# Side chains at a minibinder's interface with an archaeal PIN domain protein

The target is a PIN domain-containing protein from Archaea.

Target sequence: MVYADTDLFLALLKPSDWLKENSRKIYERYRGQITTSEATLMELLILSKKFSLDPVRIMAAVMAMTNIEDEAYLRAAYYMKEHGLNPFDALHAAKCGGTIISSDKAFDKLGIKRIKLEKPEED

Starting binder sequence: QVIKVTLRAFRKLRDILSEKPSMEHVQQLSDVLSDYKAEQKGIADAQPGEAYMVEIHVNGMTGAVNFLKEMMRKAVAEQ

Predicted complex (target, then binder):
């Protein structure tokens, strides 16, 4: 396996990039042997917002091109598209398993039970 | 269920992408997408509450497969 950081996938997935042709050649040379990490997935979620790219398309393409299977990042991309969450909150929502301790009301609209840091009573 | 179907599709795409580029393999990527869309439509029809998640996953997967097919076509042309 050969580790690729964010730059490979960004060059391949952006409409244009000065590294695109060399990146495609490197991808073809190592296809089926490419791995990456959560650092790359998270950076790509952040950059998808900056470059107005579809985060679900990006996560899907990266997961198909590598040996990574991480449904949390696919779920995070969904939360970004459907609910407009920033990438960090989207990943929190994706990983929490349906309950989250937080002061952020953004989670209240997601079908997630929020244990409210700002309200000490009741629940 | 929607996410599990999507993960299974990724495994099929990886198997195809690990092979030597060819127009036969470009067609196989299209076939995976078509089967994936049909399976996801079945989920949306049976579970209307899942319909929007299905839509988002199908749109994203379609974009990803179209991108992968174009990369493979370029690789075939350069052989």
């Amino acid at each position: 396996m050969v580790y690729a950081d964010t730059d490979l996938f960004l060059a391949l997935l952006k409409p244009s990039d000065w590294l695109k042709e060399n990146s495609r050649k490197i991808y073809e040379r190592y296809r089926g042997q490419i791995t990456t990490s959560e650092a790359t997935l998270m950076e790509l979620l952040i950059l998808s917002k900056k470059f107005s790219l579809d985060p679900v398309r990006i996560m899907a393409a990266v997961m198909a091109m590598t040996n990574i299977e991480d449904e949390a990042y696919l779920r995070a991309a969904y939360y970004m598209k459907e609910h407009g969450l920033n990438p960090f909150d989207a990943l929190h929502a994706a990983k929490c398993g349906g309950t989250i301790i937080s002061s952020d009301k953004a989670f209240d609209k997601l079908g997630i039970k929020r244990i409210k840091l700002e309200k000490p009573e009741e629940d | 269920q929607v996410i599990k179907v999507t993960l299974r599709a990724f495994r099929k795409l990886r198997d195809i992408l690990s092979e030597k580029p060819s127009m036969e393999h470009v067609q196989q990527l299209s076939d995976v997408l078509s089967d994936y869309k049909a399976e996801q439509k079945g989920i949306a029809d049976a579970q209307p509450g899942e319909a929007y998640m299905v839509e988002i996953h199908v749109n994203g997967m379609t974009g990803a497969v179209n991108f992968l097919k174009e990369m493979m076509r370029k690789a075939v042309a350069e052989q």

All structures and outcomes described here are computed from models of the binding interface, and none is measured.

## Helix 3 and its neighbours

The first mutant, Met71Arg in the binder's helix 3, is predicted to destabilize the complex severely. In the starting design, Met71 rests against the target's Leu12 and Tyr27; with arginine, the binder has no reliable placement. A charged group is probably hard to accommodate against these largely nonpolar side chains. The starting design remains the parent, the best design so far and the one from which the next mutant is made.

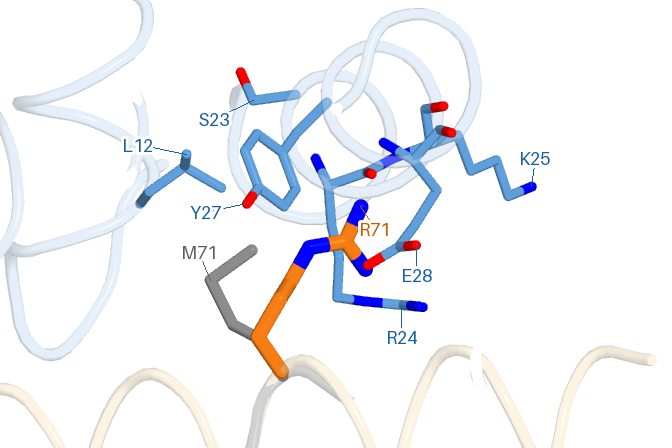
Met71Arg, overlaid on the parent's pose, with the old side chain in gray, the new one in orange and target residues including Leu12, Arg24, Tyr27 and Glu28 in blue. Dashes in these pictures mark polar contacts in a single prediction; a bond that most other predictions lack is treated as absent in the text.

With Gly60Trp, also in helix 3, predicted affinity falls sharply. Gly60 only grazes the target's Asp54, Val56, Arg57 and Ala60, and the tryptophan mutant cannot be positioned with confidence. Glycine lets a helix approach another surface closely, so a bulky indole ring may simply have no room. The parent keeps its glycine.

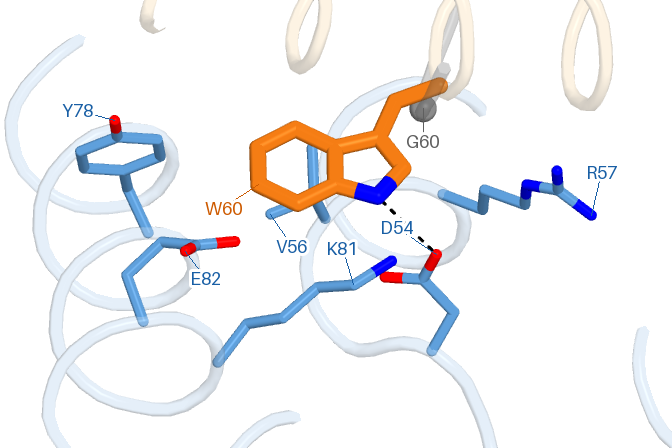
Gly60Trp, shown with target residues including Asp54, Val56, Arg57 and Tyr78.

Combining Leu17Tyr in helix 1 with Phe67Val in helix 3 makes the modelled interface deteriorate. In the parent, Leu17 touches the target's Ala64 and hydrogen-bonds through its backbone to target Arg31, while Phe67 sits among target Leu12, Leu13, Ala61 and Met65. The mutant's placement is too uncertain to describe. Valine may underfill that patch, or tyrosine may crowd its own site, but the effects cannot be separated, and neither substitution is kept.

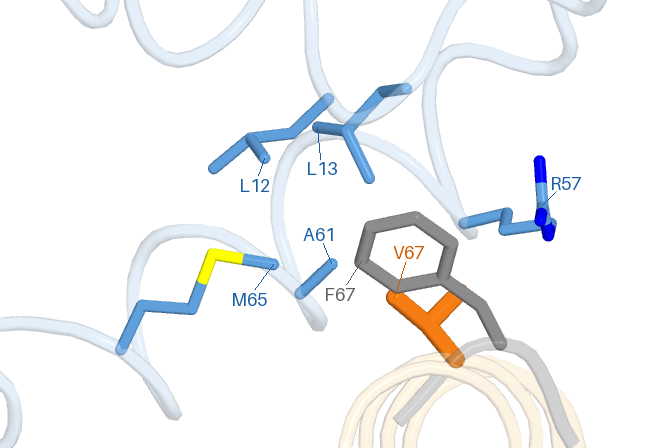
Phe67Val, with the target's Leu12, Leu13, Arg57, Ala61 and Met65.

Tyr52Arg, early in helix 3, is predicted to stabilize the complex greatly. Tyr52 lies against the target's Glu82 and hydrogen-bonds to it. Arginine preserves the packing and forms a salt bridge, so pairing opposite charges is the likely benefit. Elsewhere, the binder's Ile3 and Leu7 gain contact with target Leu74, binder His57 trades packing on that leucine for a hydrogen bond to its backbone, and binder Arg14 loses its bond to the backbone of target Ile68. This mutant becomes the parent.

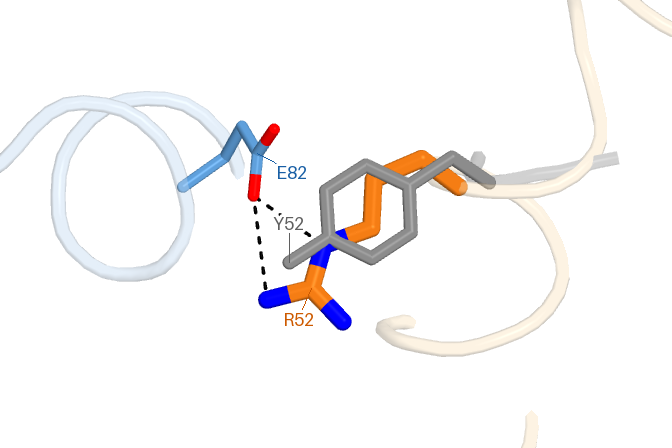
Tyr52Arg beside the target's Glu82.

Asn66Asp leaves predicted affinity essentially unchanged. Neither side chain at this helix 3 position makes lasting contact with the target, which probably explains why the added charge matters so little. The binder's Arg14 regains its hydrogen bond to the backbone of target Ile68 without evident benefit, and the parent stays as it is.

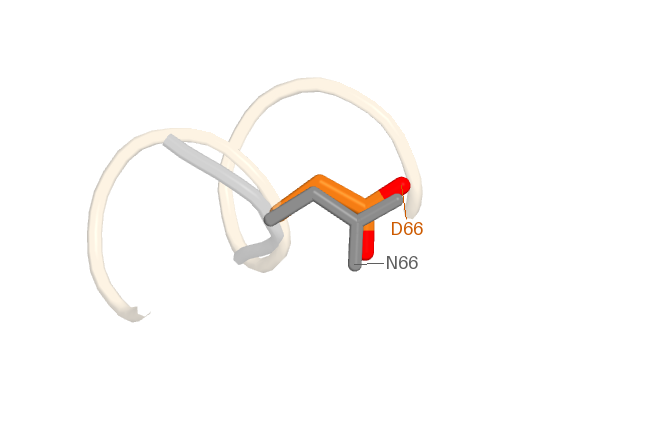
Asn66Asp, with no target residue near enough to be drawn.

## The middle and far end of helix 3

When Met71Arg is made in the parent carrying Arg52, the modelled interface again deteriorates badly. This time the contacts can be read. Arg71 stays against the target's Tyr27 but leaves Leu12, and although it forms a salt bridge with target Glu28, it also presses against the positively charged target Arg24. The binder's Lys74 loses its own contact with Arg24. Repulsion and lost nonpolar packing appear to outweigh the new salt bridge, and Met71 is retained.

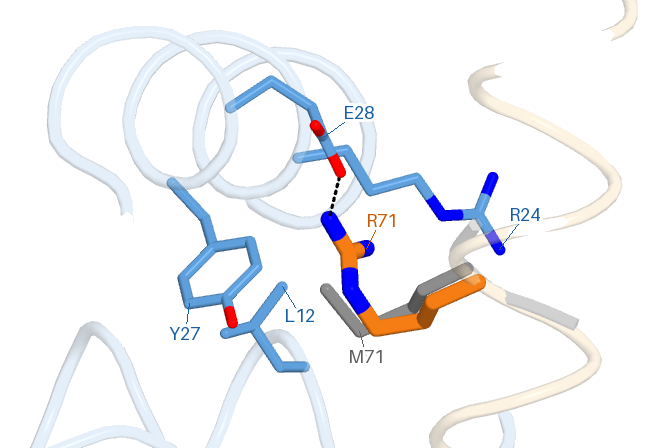
Met71Arg among the target's Leu12, Arg24, Tyr27 and Glu28.

Predicted affinity falls steeply for the helix 3 double mutant Ile56Leu and Glu78Pro, which is set aside. Leu56 touches the same target residues as the isoleucine: Tyr78, Lys81 and Glu82. At the binder's tip, Pro78 gives up the glutamate's salt bridge with target Arg24, though it also removes a like-charge approach to target Glu21. The lost bridge, proline's tendency to disturb helices or leucine's different branching could each contribute.

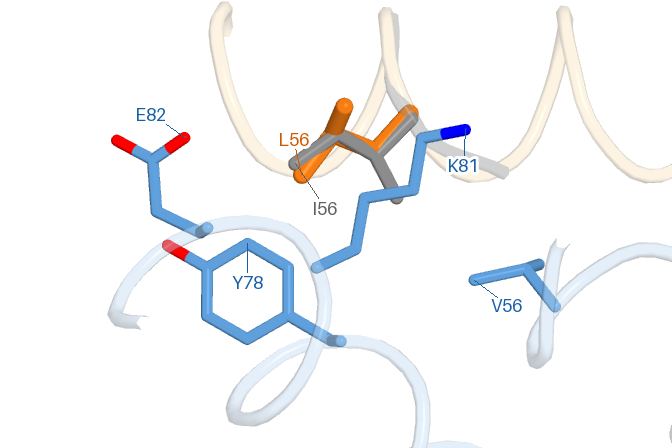
Ile56Leu, with the target's Val56, Tyr78, Lys81 and Glu82.

Met61Asp, in the middle of helix 3, is predicted to destabilize the complex strongly and is not kept. Met61 merely brushes the target's Ala60, yet the aspartate mutant has no dependable binding position. So light a contact does not explain the loss. Methionine may support the binder's own helical bundle, or the new carboxylate may sit where water cannot easily reach it.

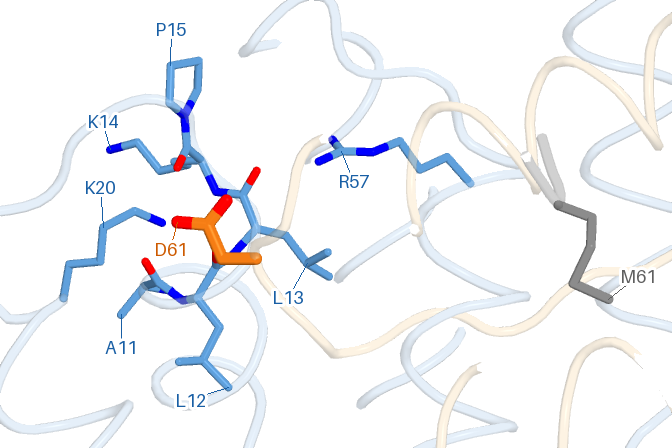
Ala-to-Lys stretch 11–14 of the target and its Arg57, shown with Met61Asp overlaid on the parent's pose.

The modelled interface holds steady with the binder substitution Ala64Val. Alanine here meets the target's Ala60 and Ala61, and valine also reaches target Arg57. Surrounding contacts shift both ways: binder Phe10 gains the target's Ala64 as binder Leu17 loses it, and binder Ile56 gains target Val56 as binder Phe67 loses target Ala61. A little extra bulk seems to redistribute the packing without improving it, and the parent keeps alanine.

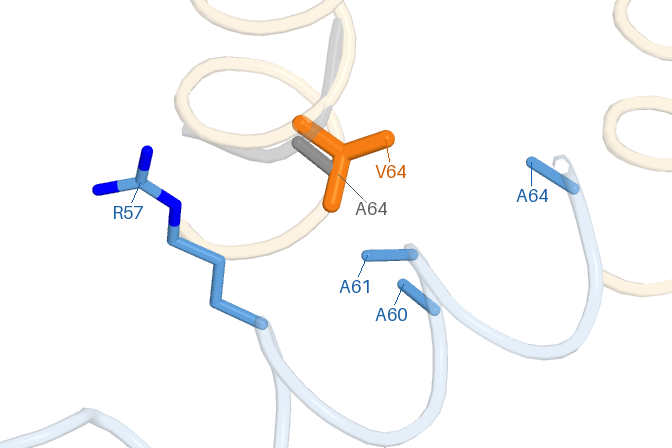
The binder's Ala64Val, with the target's Arg57, Ala60, Ala61 and Ala64.

## The edges of the interface

Leu17Phe in helix 1, together with Ala75Ser in helix 3, lowers predicted affinity. Phe17 keeps the backbone hydrogen bond to target Arg31 and exchanges packing on the target's Ala64 for Tyr27, Arg31 and Met65. Ser75 replaces alanine's packing on target Glu28 with hydrogen bonds to Glu28 and Arg31. Meanwhile, binder Phe10 loses target Ala60 and Leu74, and binder Arg11 no longer lies against target Glu69. The local gains may come at the cost of how helix 1 sits, though neither substitution can be blamed alone. Both are dropped.

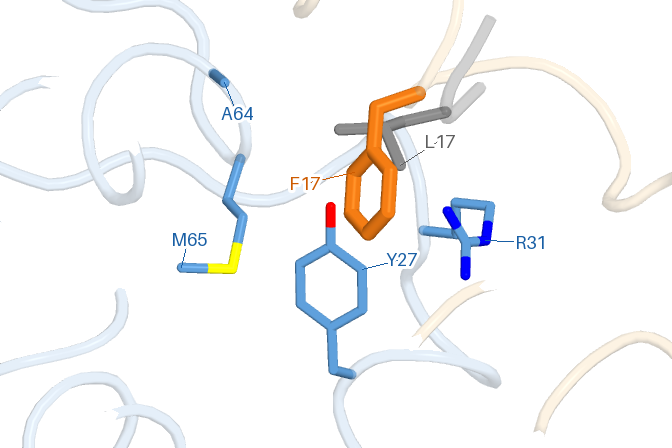
Leu17Phe, with the target's Tyr27, Arg31, Ala64 and Met65.

With Lys37Leu in helix 2 and Met53Glu in helix 3, predicted affinity rises. Position 37 has no persistent target contact before or after, and Glu53 leans on the target's Tyr78 as methionine does. A few contacts disappear elsewhere, including that of binder Leu7 with target Glu69, so the contacts do not account for the gain. Both substitutions pass into the new parent.

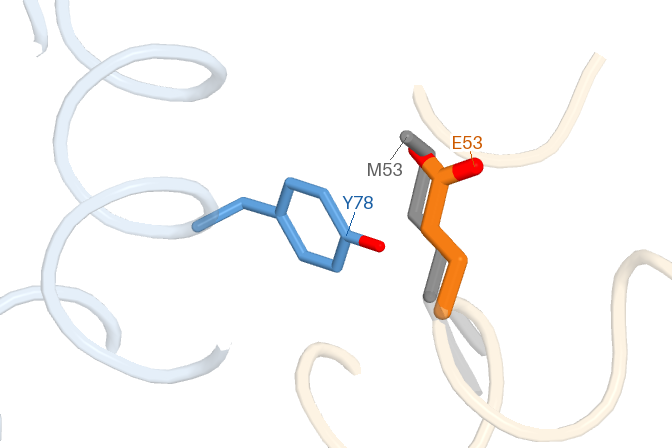
Met53Glu beside the target's Tyr78.

The reversal Glu53Met, with Leu37 left in place, is predicted to destabilize the complex. Either side chain touches the target's Tyr78, and no other contact changes. This mutant isolates position 53: glutamate is favored over methionine here, although the contacts offer no reason. Glu53 stays, and any separate effect of Leu37 is unresolved.

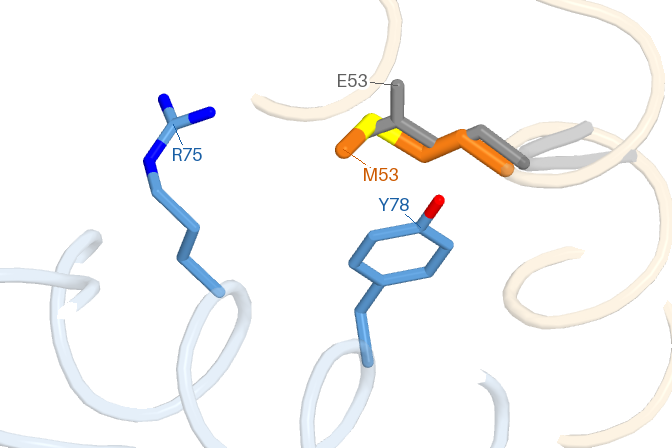
Glu53Met, with the target's Arg75 and Tyr78.

## Packing along helices 1 and 3

Met71Ile causes a large fall in predicted affinity. The parent's methionine contacts the target's Leu12 and Tyr27, whereas the isoleucine mutant yields no trustworthy arrangement of the complex. Since both a charged and a nonpolar replacement fare poorly, hydrophobicity alone seems insufficient. The site probably suits methionine's slender, flexible chain, which isoleucine, branched next to the backbone, cannot mimic. Met71 remains.

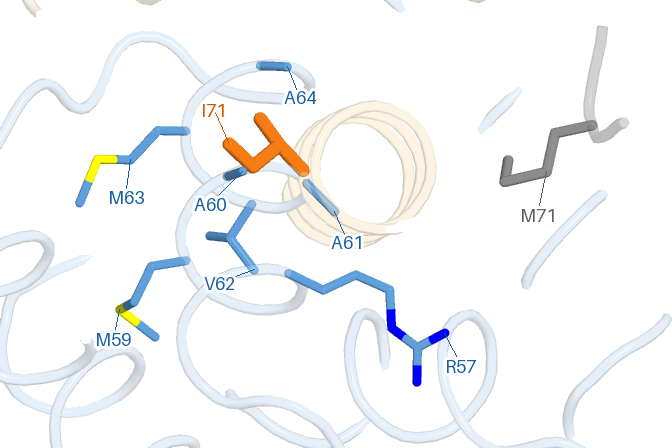
Met71Ile, overlaid on the parent's pose, with target residues including Arg57, Ala60, Ala61 and Ala64.

The modelled interface improves with Phe10Ile in helix 1. Isoleucine keeps the ring's contacts with the target's Ala60, Met63 and Leu74 and adds the target's Ala64. Along the same helix, binder Lys4 gains a salt bridge with target Glu71, and binder Arg14 picks up packing on target Ala64 and a hydrogen bond to the backbone of target Ile68. The smaller side chain plausibly lets the helix settle more snugly. Ile10 is carried forward in the new parent.

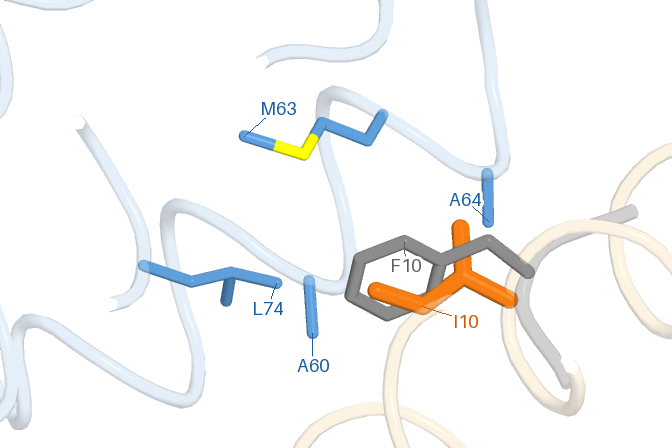
Phe10Ile, with the target's Ala60, Met63, Ala64 and Leu74.

Glu53Val makes no appreciable difference to predicted affinity. Valine rests on the target's Tyr78 just as glutamate does, and binder His57 gains contact with target Leu74. A negative charge is therefore unlikely to be essential at position 53: a small nonpolar residue serves about equally, even though methionine does less well. The parent retains Glu53.

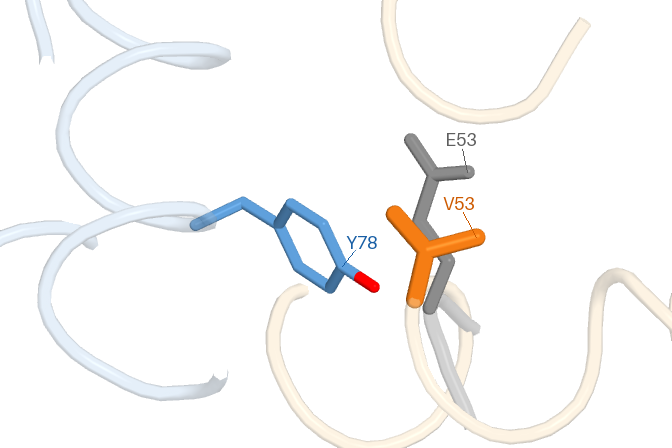
Glu53Val beside the target's Tyr78.

Ser18Pro at the end of helix 1, paired with Phe67Tyr in helix 3, is predicted to leave the complex about as stable as before. Ser18 only skims target Gly32, while Pro18 packs against it. The backbone hydrogen bonding to target Arg31 moves from binder Leu17 to Pro18 and Glu19. Tyr67 keeps the target's Leu12 and Leu13 and hydrogen-bonds to the Leu12 backbone, but loses target Ala61 and Met65. Gains and losses may cancel, and neither substitution is adopted.

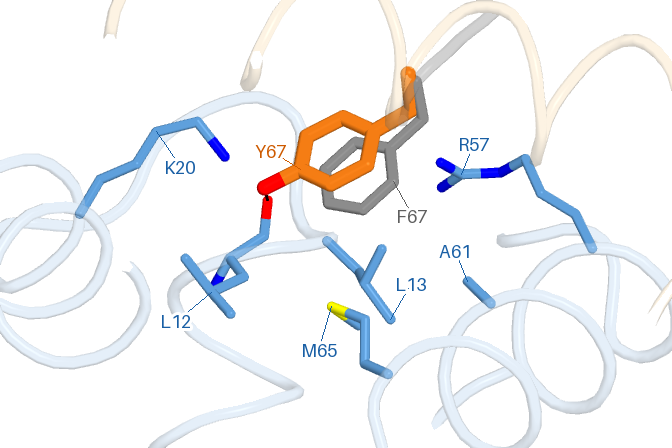
Phe67Tyr, with target residues including Leu12, Leu13, Ala61 and Met65.

For the binder's Ala64Tyr, the modelled interface deteriorates. Tyrosine retains alanine's contacts with the target's Arg57, Ala60 and Ala61 and extends to the target's Leu13, Ala64 and Met65. However, binder Leu13 loses target Ala64, binder Phe67 loses target Ala61, and binder Arg11 stops packing against target Glu69. Given that valine is tolerated, this suggests a size limit, beyond which a side chain gains contacts by displacing its neighbours. Alanine stays.

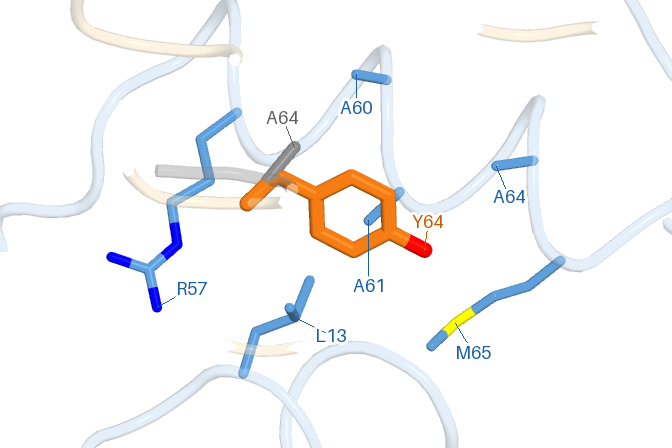
The binder's Ala64Tyr, with the target's Leu13, Arg57, Ala60, Ala61, Ala64 and Met65.

## Contacts with the target's glutamates

Together, Arg14Leu in helix 1 and Arg52Gln in helix 3 are predicted to destabilize the complex greatly. In the parent, Arg14 hydrogen-bonds to the backbone of the target's Met63, Thr66 and Ile68 and forms a salt bridge with target Glu69, while Arg52 pairs with target Glu82. The mutant has no convincing docked position. Leucine's side chain cannot hydrogen-bond and glutamine lacks a charge, so lost polar anchoring is a reasonable explanation, though each substitution's share is unknown. Both arginines are kept.

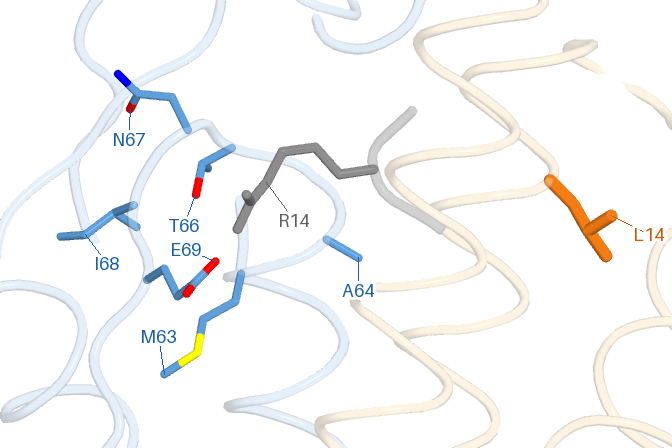
Arg14Leu, overlaid on the parent's pose, with target residues including Met63, Thr66, Ile68 and Glu69.

Predicted affinity stays level with Ala75Gln, near the end of helix 3. Glutamine lies against the target's Glu28 as alanine does, and the backbone hydrogen bond to target Arg31 passes from binder Leu17 to Glu19. This position apparently has room for a longer polar side chain but gains nothing from it, so the parent is unchanged.

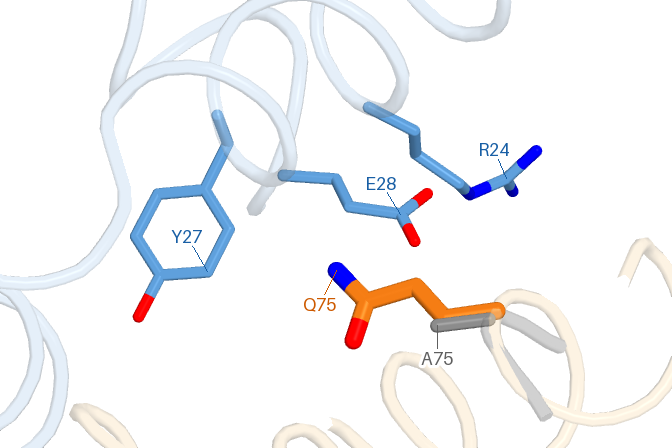
Ala75Gln, with the target's Arg24, Tyr27 and Glu28.

## The interface as a whole

The best design of the series carries Phe10Ile, Lys37Leu, Tyr52Arg and Met53Glu, and its predicted affinity is far above that of the starting design.

Final binder sequence: QVIKVTLRAIRKLRDILSEKPSMEHVQQLSDVLSDYLAEQKGIADAQPGEAREVEIHVNGMTGAVNFLKEMMRKAVAEQ

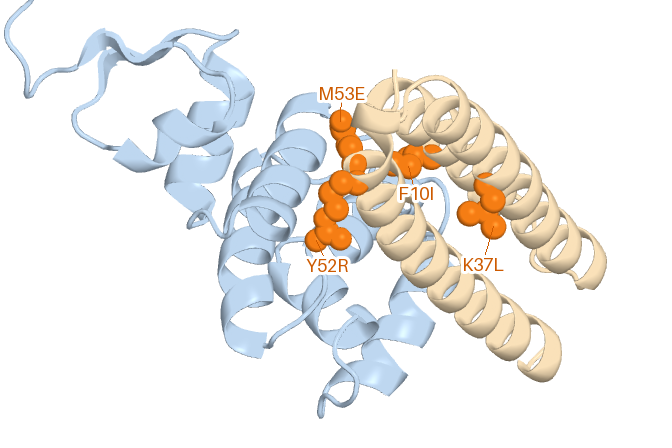
The whole final complex, with the target in pale blue, the binder in pale orange and the side chains that differ from the start as orange spheres.

The predictions favor a binder whose helices 1 and 3 cover the target's nonpolar surface with closely fitted side chains. At binder position 10, isoleucine is preferred to phenylalanine against target Ala60, Met63, Ala64 and Leu74. Position 71 favors methionine against target Leu12 and Tyr27. Gly60 and Met61 are best retained, on the evidence of one replacement each, and binder position 64 should stay small, as alanine or valine. An aromatic ring at position 67 appears to suit the target's Leu12 and Leu13, although that evidence comes from double mutants.

Around this core, the models favor positive side chains facing the target's glutamates. The clearest case is binder Arg52 with target Glu82. In helix 1, Lys4 pairs with target Glu71, Arg11 and Arg14 pair with target Glu69, and Arg14 also holds the target's backbone. Binder position 53 does well with glutamate or valine, and positions 66 and 75 tolerate aspartate and glutamine, respectively.

The predictions disfavor large rings at binder positions 60 and 64, aspartate at 61, arginine or isoleucine at 71, and the joint removal of Arg14 and Arg52. They also weigh against new contacts that displace neighbouring packing or bring like charges together.